# Side-chain replacements in a nanobody against a Fido domain protein

The target was a bacterial Fido domain-containing protein. Its site was a mostly helical surface of mixed hydrophobic and charged residues, with contributions from strand and loop segments.

Target sequence: MPNEGIQFLSVDEAIAIHDRLIERFGGKSGIRDKGLLESALFRPQTGYYDDIAELAAALFESLILNHAFVDGNKRVAFFATDTFLRLNGWKLSVETESAHTFIVGMLERGDCSYERLLPWIKESLVRI

Starting nanobody sequence: QVQLVESGGGLVQAGGSLRLSCAASGSTSGILMTGWYRQAPGKQRELVAAINLLDRTLYADSVKGRFTISRGNAKNTVYLQMNSLSVEDTAVYYCAALDPSGFSFPRISGDYDYWGQGTQVTVSS

The predicted pose of the binder on its target:
């Protein structure tokens, strides 16, 4: 089966990541809608995705679109996706300013989508 | 700032065991993941094991069933228990921490944000 052996993030892990990001960068703590968080984390597990890059793109998009936290949703989307990849033996290998320009630009334009994320992730992925 | 200090390396006979420790100090509350990496002479650095902020673990295939990563009671120390050691495990072992403590948002790192100085493990046959 595709994606057997993948370690998917739990709700508790996403909340813990969010807590750490609020501590580090500031912002209001709290979950706006826990059901939307659960849905976002489940989306990659639905069976529509064939490889780790597709799973990561789906996770990122879902966390952005579902907007489950009071604050820090953009940071959670990025760092939850990054830690998901690392938990599964992958990392994003990109220059910090290039990644910042791509991610921030996409989010500012409001055009975050799986279709835009996937090529960038595939191009950036390396094995740990 | 986070400082990582490894200890517990040394010389050991094949089939033996060692336990490595990684002590983190400084501003450790932001660490999302801690990992052990190793580098043998002439080879690329490779992941050995990693543990996330809620103790979920990942192991390289070459060490599964022999090595165990764990977190100490104080939460600032991560251990690597290495059993059934062989000559192929000879390497410098590094502790690394993923901490989004950079200046830019979003922060993307090709490597972990902090690295220790390393501790030598030598397995003799």
């Amino acid at each position: 089966m595709p994606n057997e052996g993948i370690q998917f993030l739990s709700v508790d892990e996403a909340i813990a990541i969010h807590d750490r990001l609020i501590e580090r960068f500031g912002g209001k703590s709290g979950i706006r809608d826990k059901g939307l968080l659960e849905s976002a984390l489940f989306r990659p597990q639905t069976g529509y995705y064939d490889d780790i890059a597709e799973l990561a793109a789906a996770l990122f998009e879902s966390l952005i679109l579902n907007h489950a936290f009071v604050d820090g949703n953009k940071r959670v989307a990025f760092f939850a996706t990054d830690t998901f990849l690392r938990l599964n033996g992958w990392k994003l290998s990109v220059e910090t300013e290039s990644a910042h320009t791509f991610i921030v630009g996409m989010l500012e334009r409001g055009d975050c989508s799986y279709e835009r994320l996937l090529p960038w992730i595939k191009e950036s992925l390396v094995r740990i | 700032q986070v400082q990582l200090v490894e200890s517990g390396g040394g010389l050991v006979q094949a089939g033996g065991s060692l336990r490595l420790s990684c002590a983190a100090s400084g501003s450790t509350s932001g660490i999302l993941m801690t990992g052990w990496y190793r580098q043998a002479p002439g080879k690329q650095r490779e992941l050995v094991a990693a543990i996330n902020l809620l103790d979920r673990t990942l192991y390289a295939d070459s060490v599964k069933g022999r090595f165990t990563i764990s977190r100490g009671n104080a939460k600032n120390t991560v251990y690597l228990q290495m059993n059934s050691l062989s000559v192929e495990d000879t390497a410098v072992y590094y502790c690394a921490a993923l901490d989004p403590s950079g200046f830019s948002f979003p922060r993307i790192s090709g490597d972990y944000d902090y690295w220790g100085q390393g501790t030598q493990v030598t397995v003799s046959s």

Every structure and binding effect described here was computed rather than measured. Numbering ran sequentially along each chain, not by an antibody scheme. Each step modified the baseline, meaning the best design so far.

## Step 1: p.Leu54Asn and p.Arg56His

With p.Leu54Asn and p.Arg56His, the predicted grip on the target loosened greatly. In the binder's CDR2 loop, Leu54 had rested against target Asp12, Glu13 and Ala16, while Arg56 had formed a salt bridge to Glu13. The variant could not be placed reliably, which left the cause unresolved.

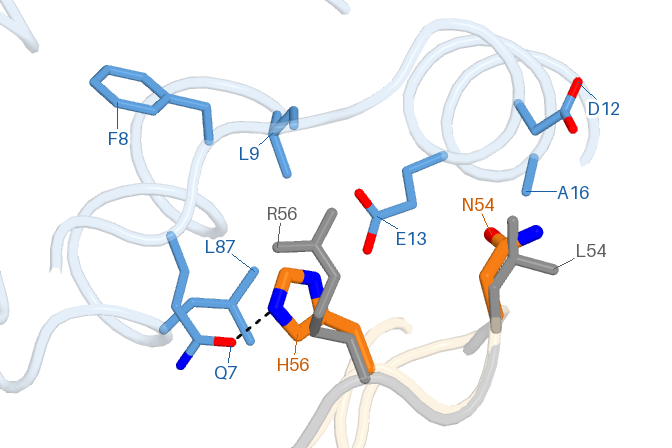
The p.Leu54Asn and p.Arg56His sites, with old side chains gray, new ones orange, and target residues including Gln7, Glu13 and Ala16 blue. In every panel, a dashed line is a polar contact in that particular model; the text follows the consensus of the predictions, so the two can differ.

## Step 2: p.Pro100Val

The binder with p.Pro100Val was predicted to outbind the baseline, and replaced it. In CDR3, valine kept proline's contacts with target Leu21, Phe25 and Phe79 and added Arg24. Its branched side chain probably fitted this largely nonpolar patch more fully.

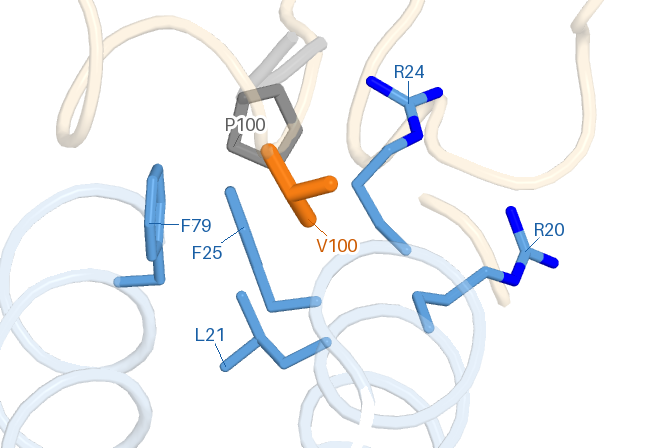
The p.Pro100Val site among target Leu21, Arg24, Phe25 and Phe79.

## Step 3: p.Arg107Gly and p.Ser109Gly

For p.Arg107Gly with p.Ser109Gly, the forecast was worse binding. The original CDR3 residues had made backbone hydrogen bonds to target Val94 and Thr96, whereas the glycines only grazed Thr96 and Glu97. Two glycines may have left the loop too flexible.

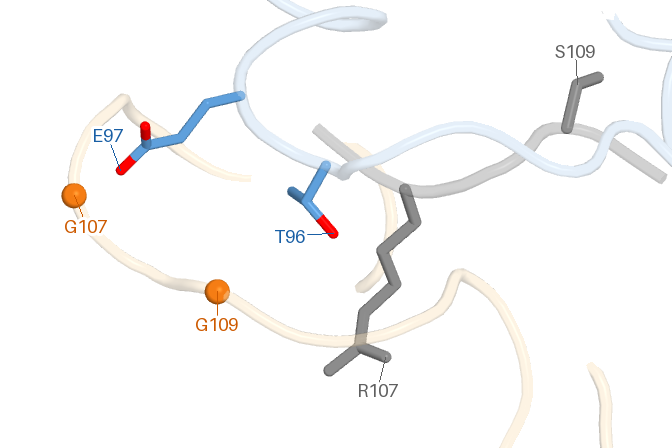
The p.Arg107Gly and p.Ser109Gly sites near target Thr96 and Glu97, with the old binder overlaid on the new pose.

## Step 4: p.Leu53Lys and p.Ser109Lys

The modelled grip weakened sharply with p.Leu53Lys and p.Ser109Lys. Binder Leu53 had lain against target Ala16, Ile17 and Arg20, and Ser109 against Val94. No dependable pose emerged, although lysine at 53 plausibly disfavored a nonpolar patch beside an arginine.

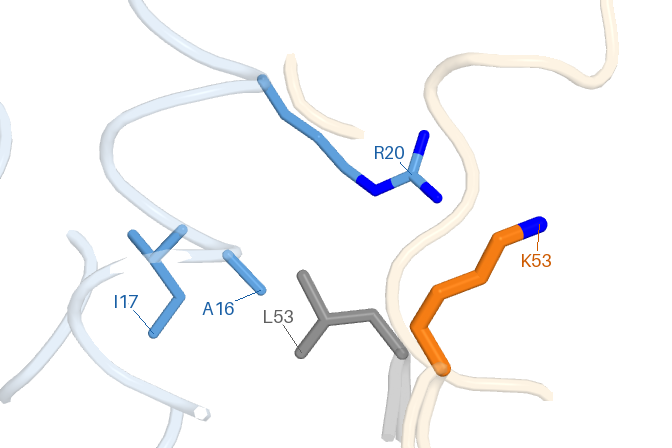
The p.Leu53Lys site beside target Ala16, Ile17 and Arg20.

## Step 5: p.Ile31Leu and p.Gly110Asp

The binder with p.Ile31Leu and p.Gly110Asp fell far below the baseline in predicted binding. In CDR1, Leu31 gained a backbone hydrogen bond to target Arg20. In CDR3, however, Asp110 lost glycine's backbone bonds to target Arg86 and Leu92, perhaps because that loop geometry left little room for a side chain.

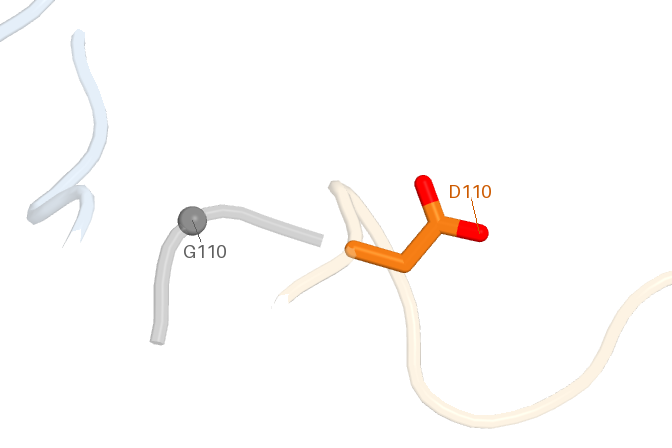
The p.Gly110Asp site, with the old binder overlaid on the new pose and no target residue near enough to draw.

## Step 6: p.Ser27Gln and p.Leu54Thr

In short, p.Ser27Gln with p.Leu54Thr was expected to bind much worse. Binder residue 27, in CDR1, lost its backbone hydrogen bond to target Arg24. Thr54 hydrogen-bonded to target Glu13 but gave up leucine's contacts with Asp12 and Ala16. The two effects could not be separated.

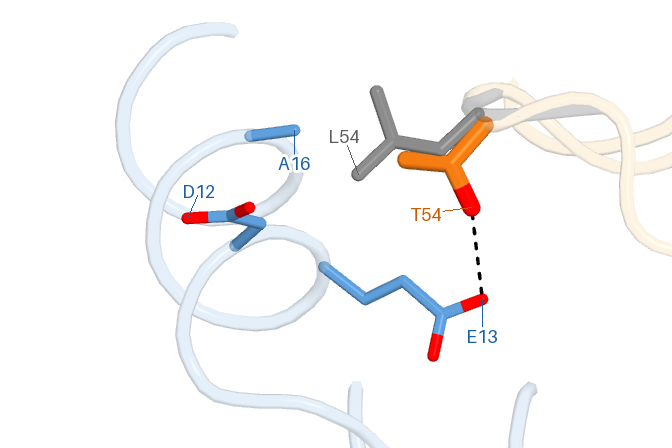
The p.Leu54Thr site beside target Asp12, Glu13 and Ala16.

## Step 7: p.Ser101Met and p.Ser109Gln

With p.Ser101Met and p.Ser109Gln, the computed grip loosened. In CDR3, Met101 settled against target Arg24, while Gln109 traded backbone bonds to target Val94 and Thr96 for a hydrogen bond to Ser93. Binder Gly110 also lost its pairing with target Leu92, suggesting that this stretch had been disturbed.

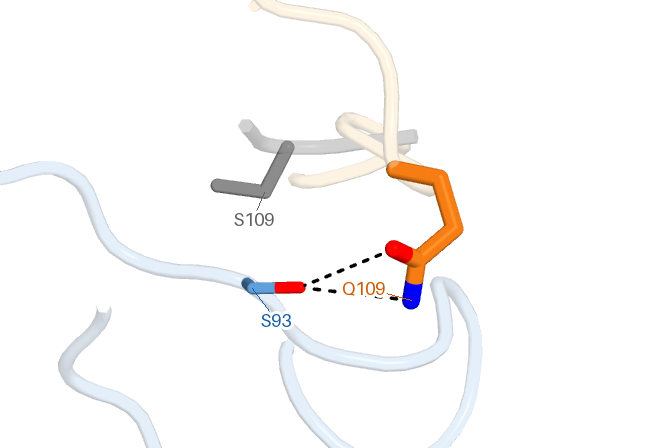
The p.Ser109Gln site near target Ser93, with the old binder overlaid on the new pose.

## Step 8: p.Ser109Thr

The binder with p.Ser109Thr roughly matched the baseline in predicted binding and was not kept. Threonine only brushed target Leu92, Ser93 and Val94, lacking serine's backbone bonds. Those bonds therefore seemed dispensable, and an incomplete explanation for the earlier setbacks involving this position.

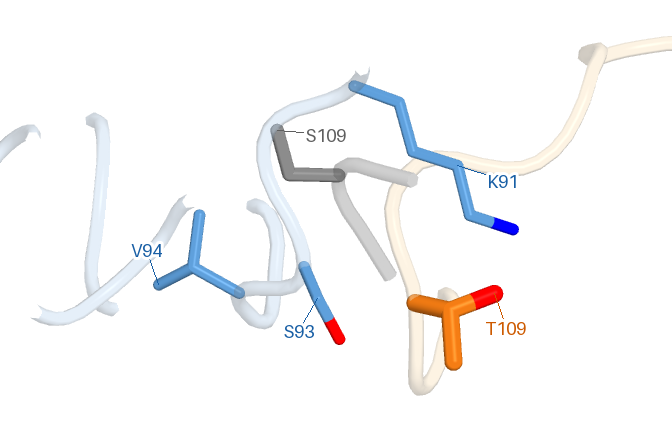
The p.Ser109Thr site near target Lys91, Ser93 and Val94, with the old binder overlaid on the new pose.

## Step 9: p.Leu32Trp

For p.Leu32Trp, the prediction was much weaker binding. This CDR1 leucine had touched target Ile17, Arg20, Phe79 and Thr83. Tryptophan lost Arg20, reached Glu13 and Ala16, and hydrogen-bonded to Thr83. Binder Met33 and Leu53 both lost contacts, so the large ring probably crowded its neighbors.

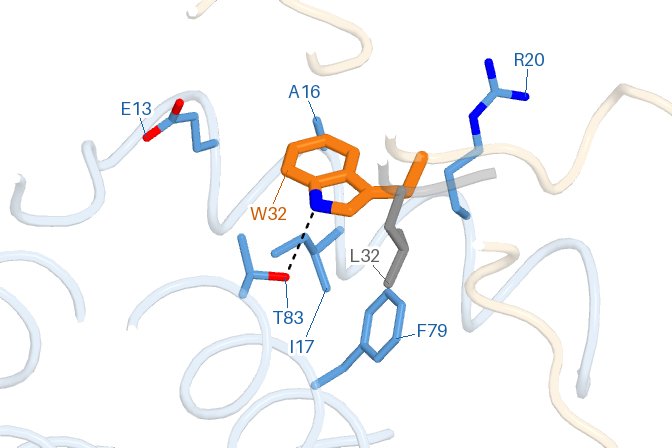
The p.Leu32Trp site among target Glu13, Ala16, Ile17, Arg20, Phe79 and Thr83.

## Step 10: p.Asn52Leu and p.Arg56Thr

The predicted grip tightened with p.Asn52Leu and p.Arg56Thr, and both entered the baseline. In CDR2, Asn52 had hydrogen-bonded to target Glu13 and Arg56 had formed a salt bridge with it; both new side chains simply leaned against it. The pose shifted, bringing framework Tyr37 and Gln44 against target Ile128 and Arg127, respectively. A better overall fit may have outweighed the lost polar bonds, but neither replacement could be credited alone.

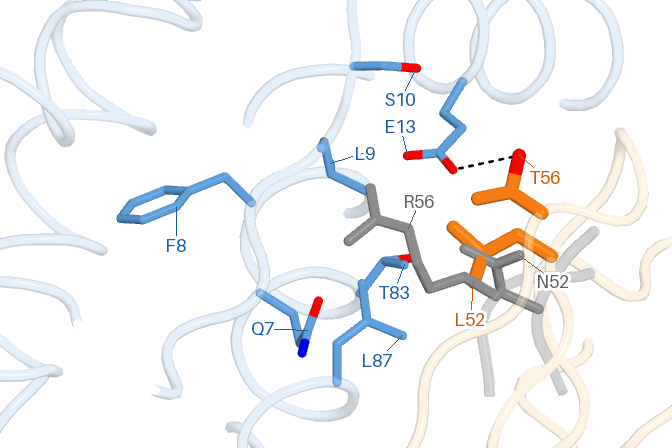
The p.Asn52Leu and p.Arg56Thr sites near target Gln7, Glu13, Thr83 and Leu87.

## Step 11: p.Pro106Trp

The binder with p.Pro106Trp was predicted to underperform the baseline by a wide margin. This CDR3 proline had scarcely reached the target, whereas tryptophan lay against target Lys74, Arg75 and Val104. Binder Phe105 meanwhile lost target Phe25 and Lys74. Proline may have served to shape the loop and position its neighbor.

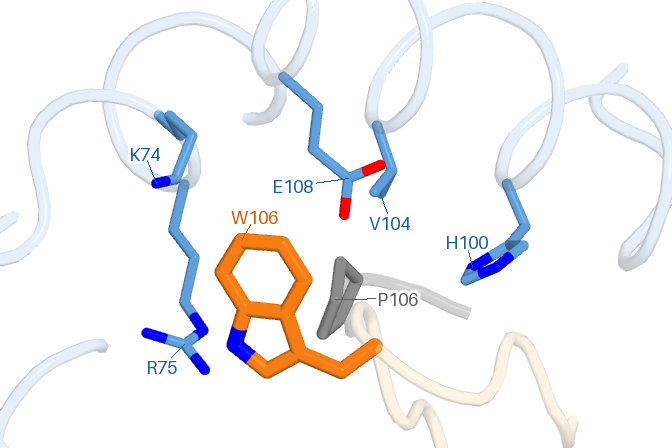
The p.Pro106Trp site near target Lys74, Arg75, His100 and Val104.

## Step 12: p.Tyr59Phe and p.Phe105Tyr

The expected result of p.Tyr59Phe with p.Phe105Tyr was worse binding. Binder residue 59, in CDR2, lost only a marginal contact with target Gln7. Phe105 had nestled among target Phe25, Lys74, Arg75, Phe78 and Leu107, but tyrosine merely skimmed Lys74 and Arg75. Its hydroxyl was perhaps costly to bury there.

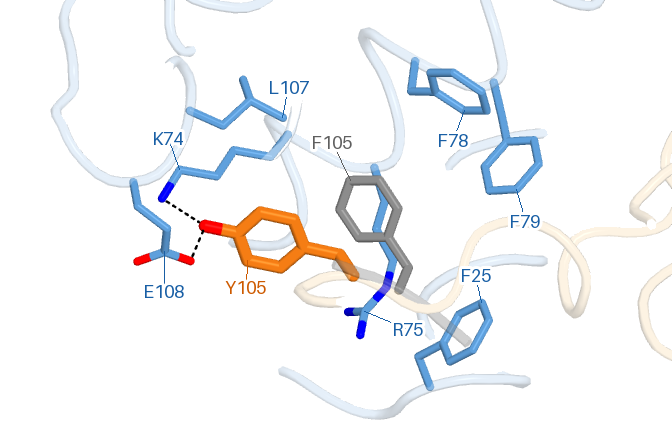
The p.Phe105Tyr site among target Phe25, Lys74, Arg75, Phe78 and Leu107.

## Step 13: p.Leu58Asn and p.Arg107Gln

With p.Leu58Asn and p.Arg107Gln, the modelled grip tightened, and the pair was carried forward. In CDR2, Asn58 preserved leucine's contacts with target Gln7 and Leu87 and added a hydrogen bond to the Leu87 backbone. Gln107 retained arginine's backbone bond to target His100. The added bond offered a plausible explanation, although removing a positive charge could also have helped.

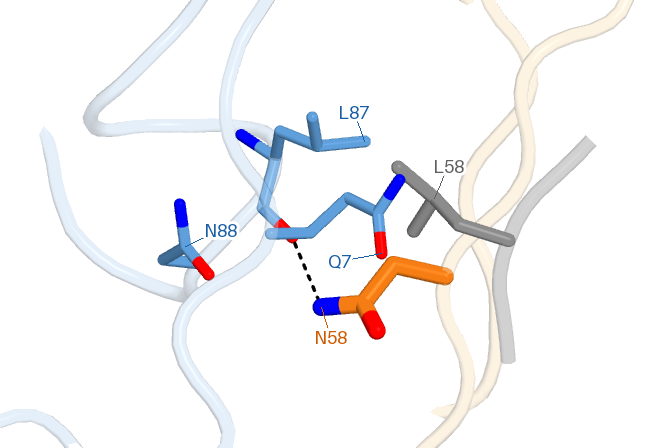
The p.Leu58Asn site beside target Gln7, Leu87 and Asn88.

## Step 14: p.Phe105Met

The binder with p.Phe105Met was computed to bind about as well as the baseline, which stayed unchanged. Methionine kept target Arg75 and Phe78, lost Phe25, Lys74 and Leu107, and gained Phe79. A flexible nonpolar chain apparently could stand in for the ring.

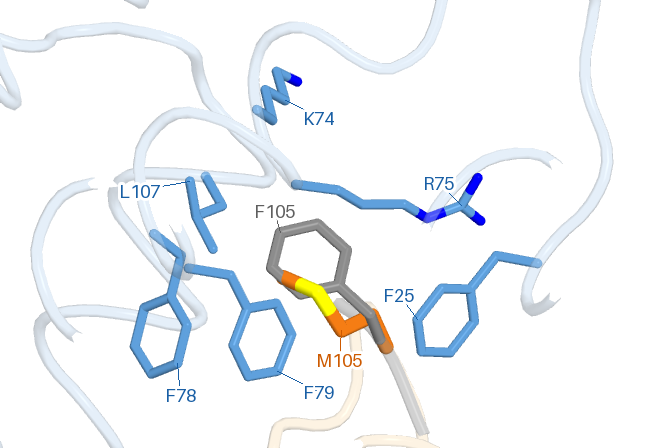
The p.Phe105Met site among target Phe25, Arg75, Phe78 and Phe79.

## Step 15: p.Leu53Tyr and p.Val100Lys

For p.Leu53Tyr with p.Val100Lys, the forecast was far worse binding. Tyr53 lost leucine's close fit against target Ala16, Ile17 and Arg20. Lys100 formed a salt bridge with target Asp82, but left Leu21, Arg24 and Phe25 and approached the like-charged Arg86. The new ion pair probably could not repay the packing lost at both positions.

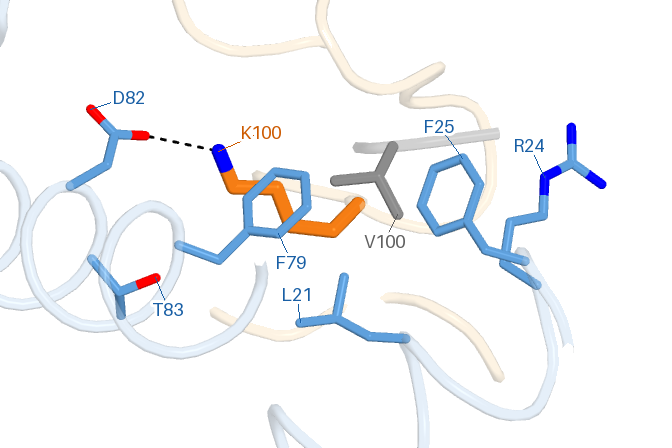
The p.Val100Lys site among target Leu21, Arg24, Phe25, Phe79 and Asp82.

## Step 16: p.Leu32Ile and p.Phe105Leu

The predicted grip slackened with p.Leu32Ile and p.Phe105Leu. Ile32 kept target Arg20 and Phe79 and added Ile17. Leu105 held target Lys74 and Arg75 but lost Phe25, Phe78 and Leu107. Leucine may have lacked the reach of phenylalanine or methionine, though its effect was not isolated.

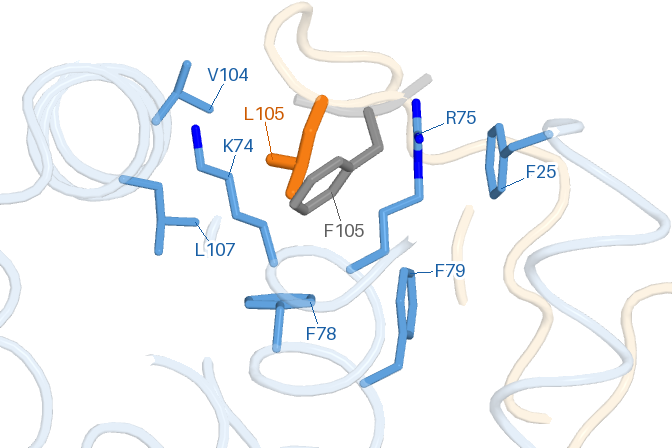
The p.Phe105Leu site among target Phe25, Lys74, Arg75, Phe78 and Leu107.

## Step 17: p.Leu52Asn and p.Gln107Thr

The binder with p.Leu52Asn and p.Gln107Thr trailed far behind the baseline in predicted binding. Asn52 regained its hydrogen bond to target Glu13 but surrendered leucine's contacts with Thr83 and Leu87. Thr107 lost the backbone bond to target His100. This was consistent with a nonpolar preference at 52, although either replacement could have been responsible.

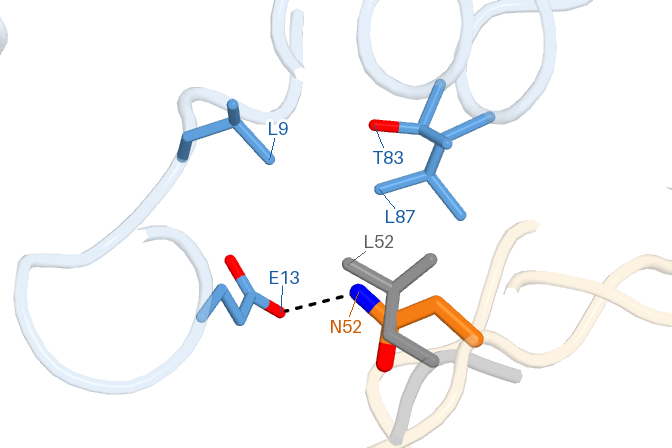
The p.Leu52Asn site among target Leu9, Glu13, Thr83 and Leu87.

## Step 18: p.Leu54Ala

In short, p.Leu54Ala left predicted binding about the same, and it was not adopted. Alanine lost target Ala16 but kept Asp12 and Glu13, including the backbone bond to Glu13. Leucine's bulk thus seemed unnecessary, so the losses in steps 1 and 6 more likely reflected the polar substitutes or their accompanying replacements.

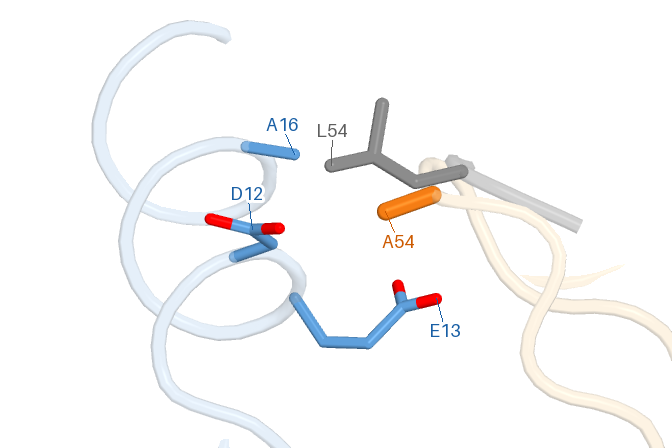
The p.Leu54Ala site beside target Asp12, Glu13 and Ala16.

## The resulting design

The best design came from step 13 and carried p.Asn52Leu, p.Arg56Thr, p.Leu58Asn, p.Pro100Val and p.Arg107Gln. It was predicted to bind far better than the starting nanobody, through a confidently modelled interface.

Final sequence: QVQLVESGGGLVQAGGSLRLSCAASGSTSGILMTGWYRQAPGKQRELVAAILLLDTTNYADSVKGRFTISRGNAKNTVYLQMNSLSVEDTAVYYCAALDVSGFSFPQISGDYDYWGQGTQVTVSS

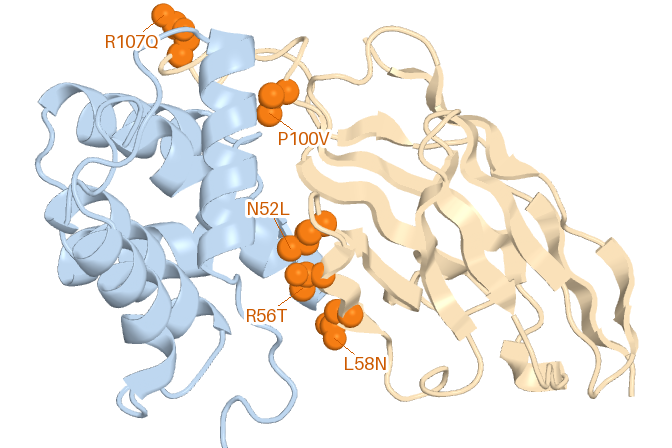
The whole final complex, with the target pale blue, the binder pale orange and side chains differing from the start as orange spheres.

## What the target wanted from a binder

The predictions favored well-fitted nonpolar side chains against the target's helices. In CDR3, these were valine at 100, facing target Leu21, Phe25 and Phe79, and phenylalanine or methionine at 105, reaching target Phe78, with proline retained at 106. Binder Ile108 and Asp113 supplied further packing and salt bridges but were never varied.

In the binder's other loops, the favored combination was leucine at 32, 52 and 53, with small polar residues at 56 and 58 hydrogen-bonding to target Glu13 and the Leu87 backbone. Alanine was tolerated at binder position 54, as was threonine at 109.

The predictions disfavored tryptophan at binder positions 32 and 106, where it gained contacts while other residues lost them. Paired replacements argued, less directly, against lysine or tyrosine at 53, lysine at 100, tyrosine or leucine at 105, glycines at 107 and 109, and aspartate at 110.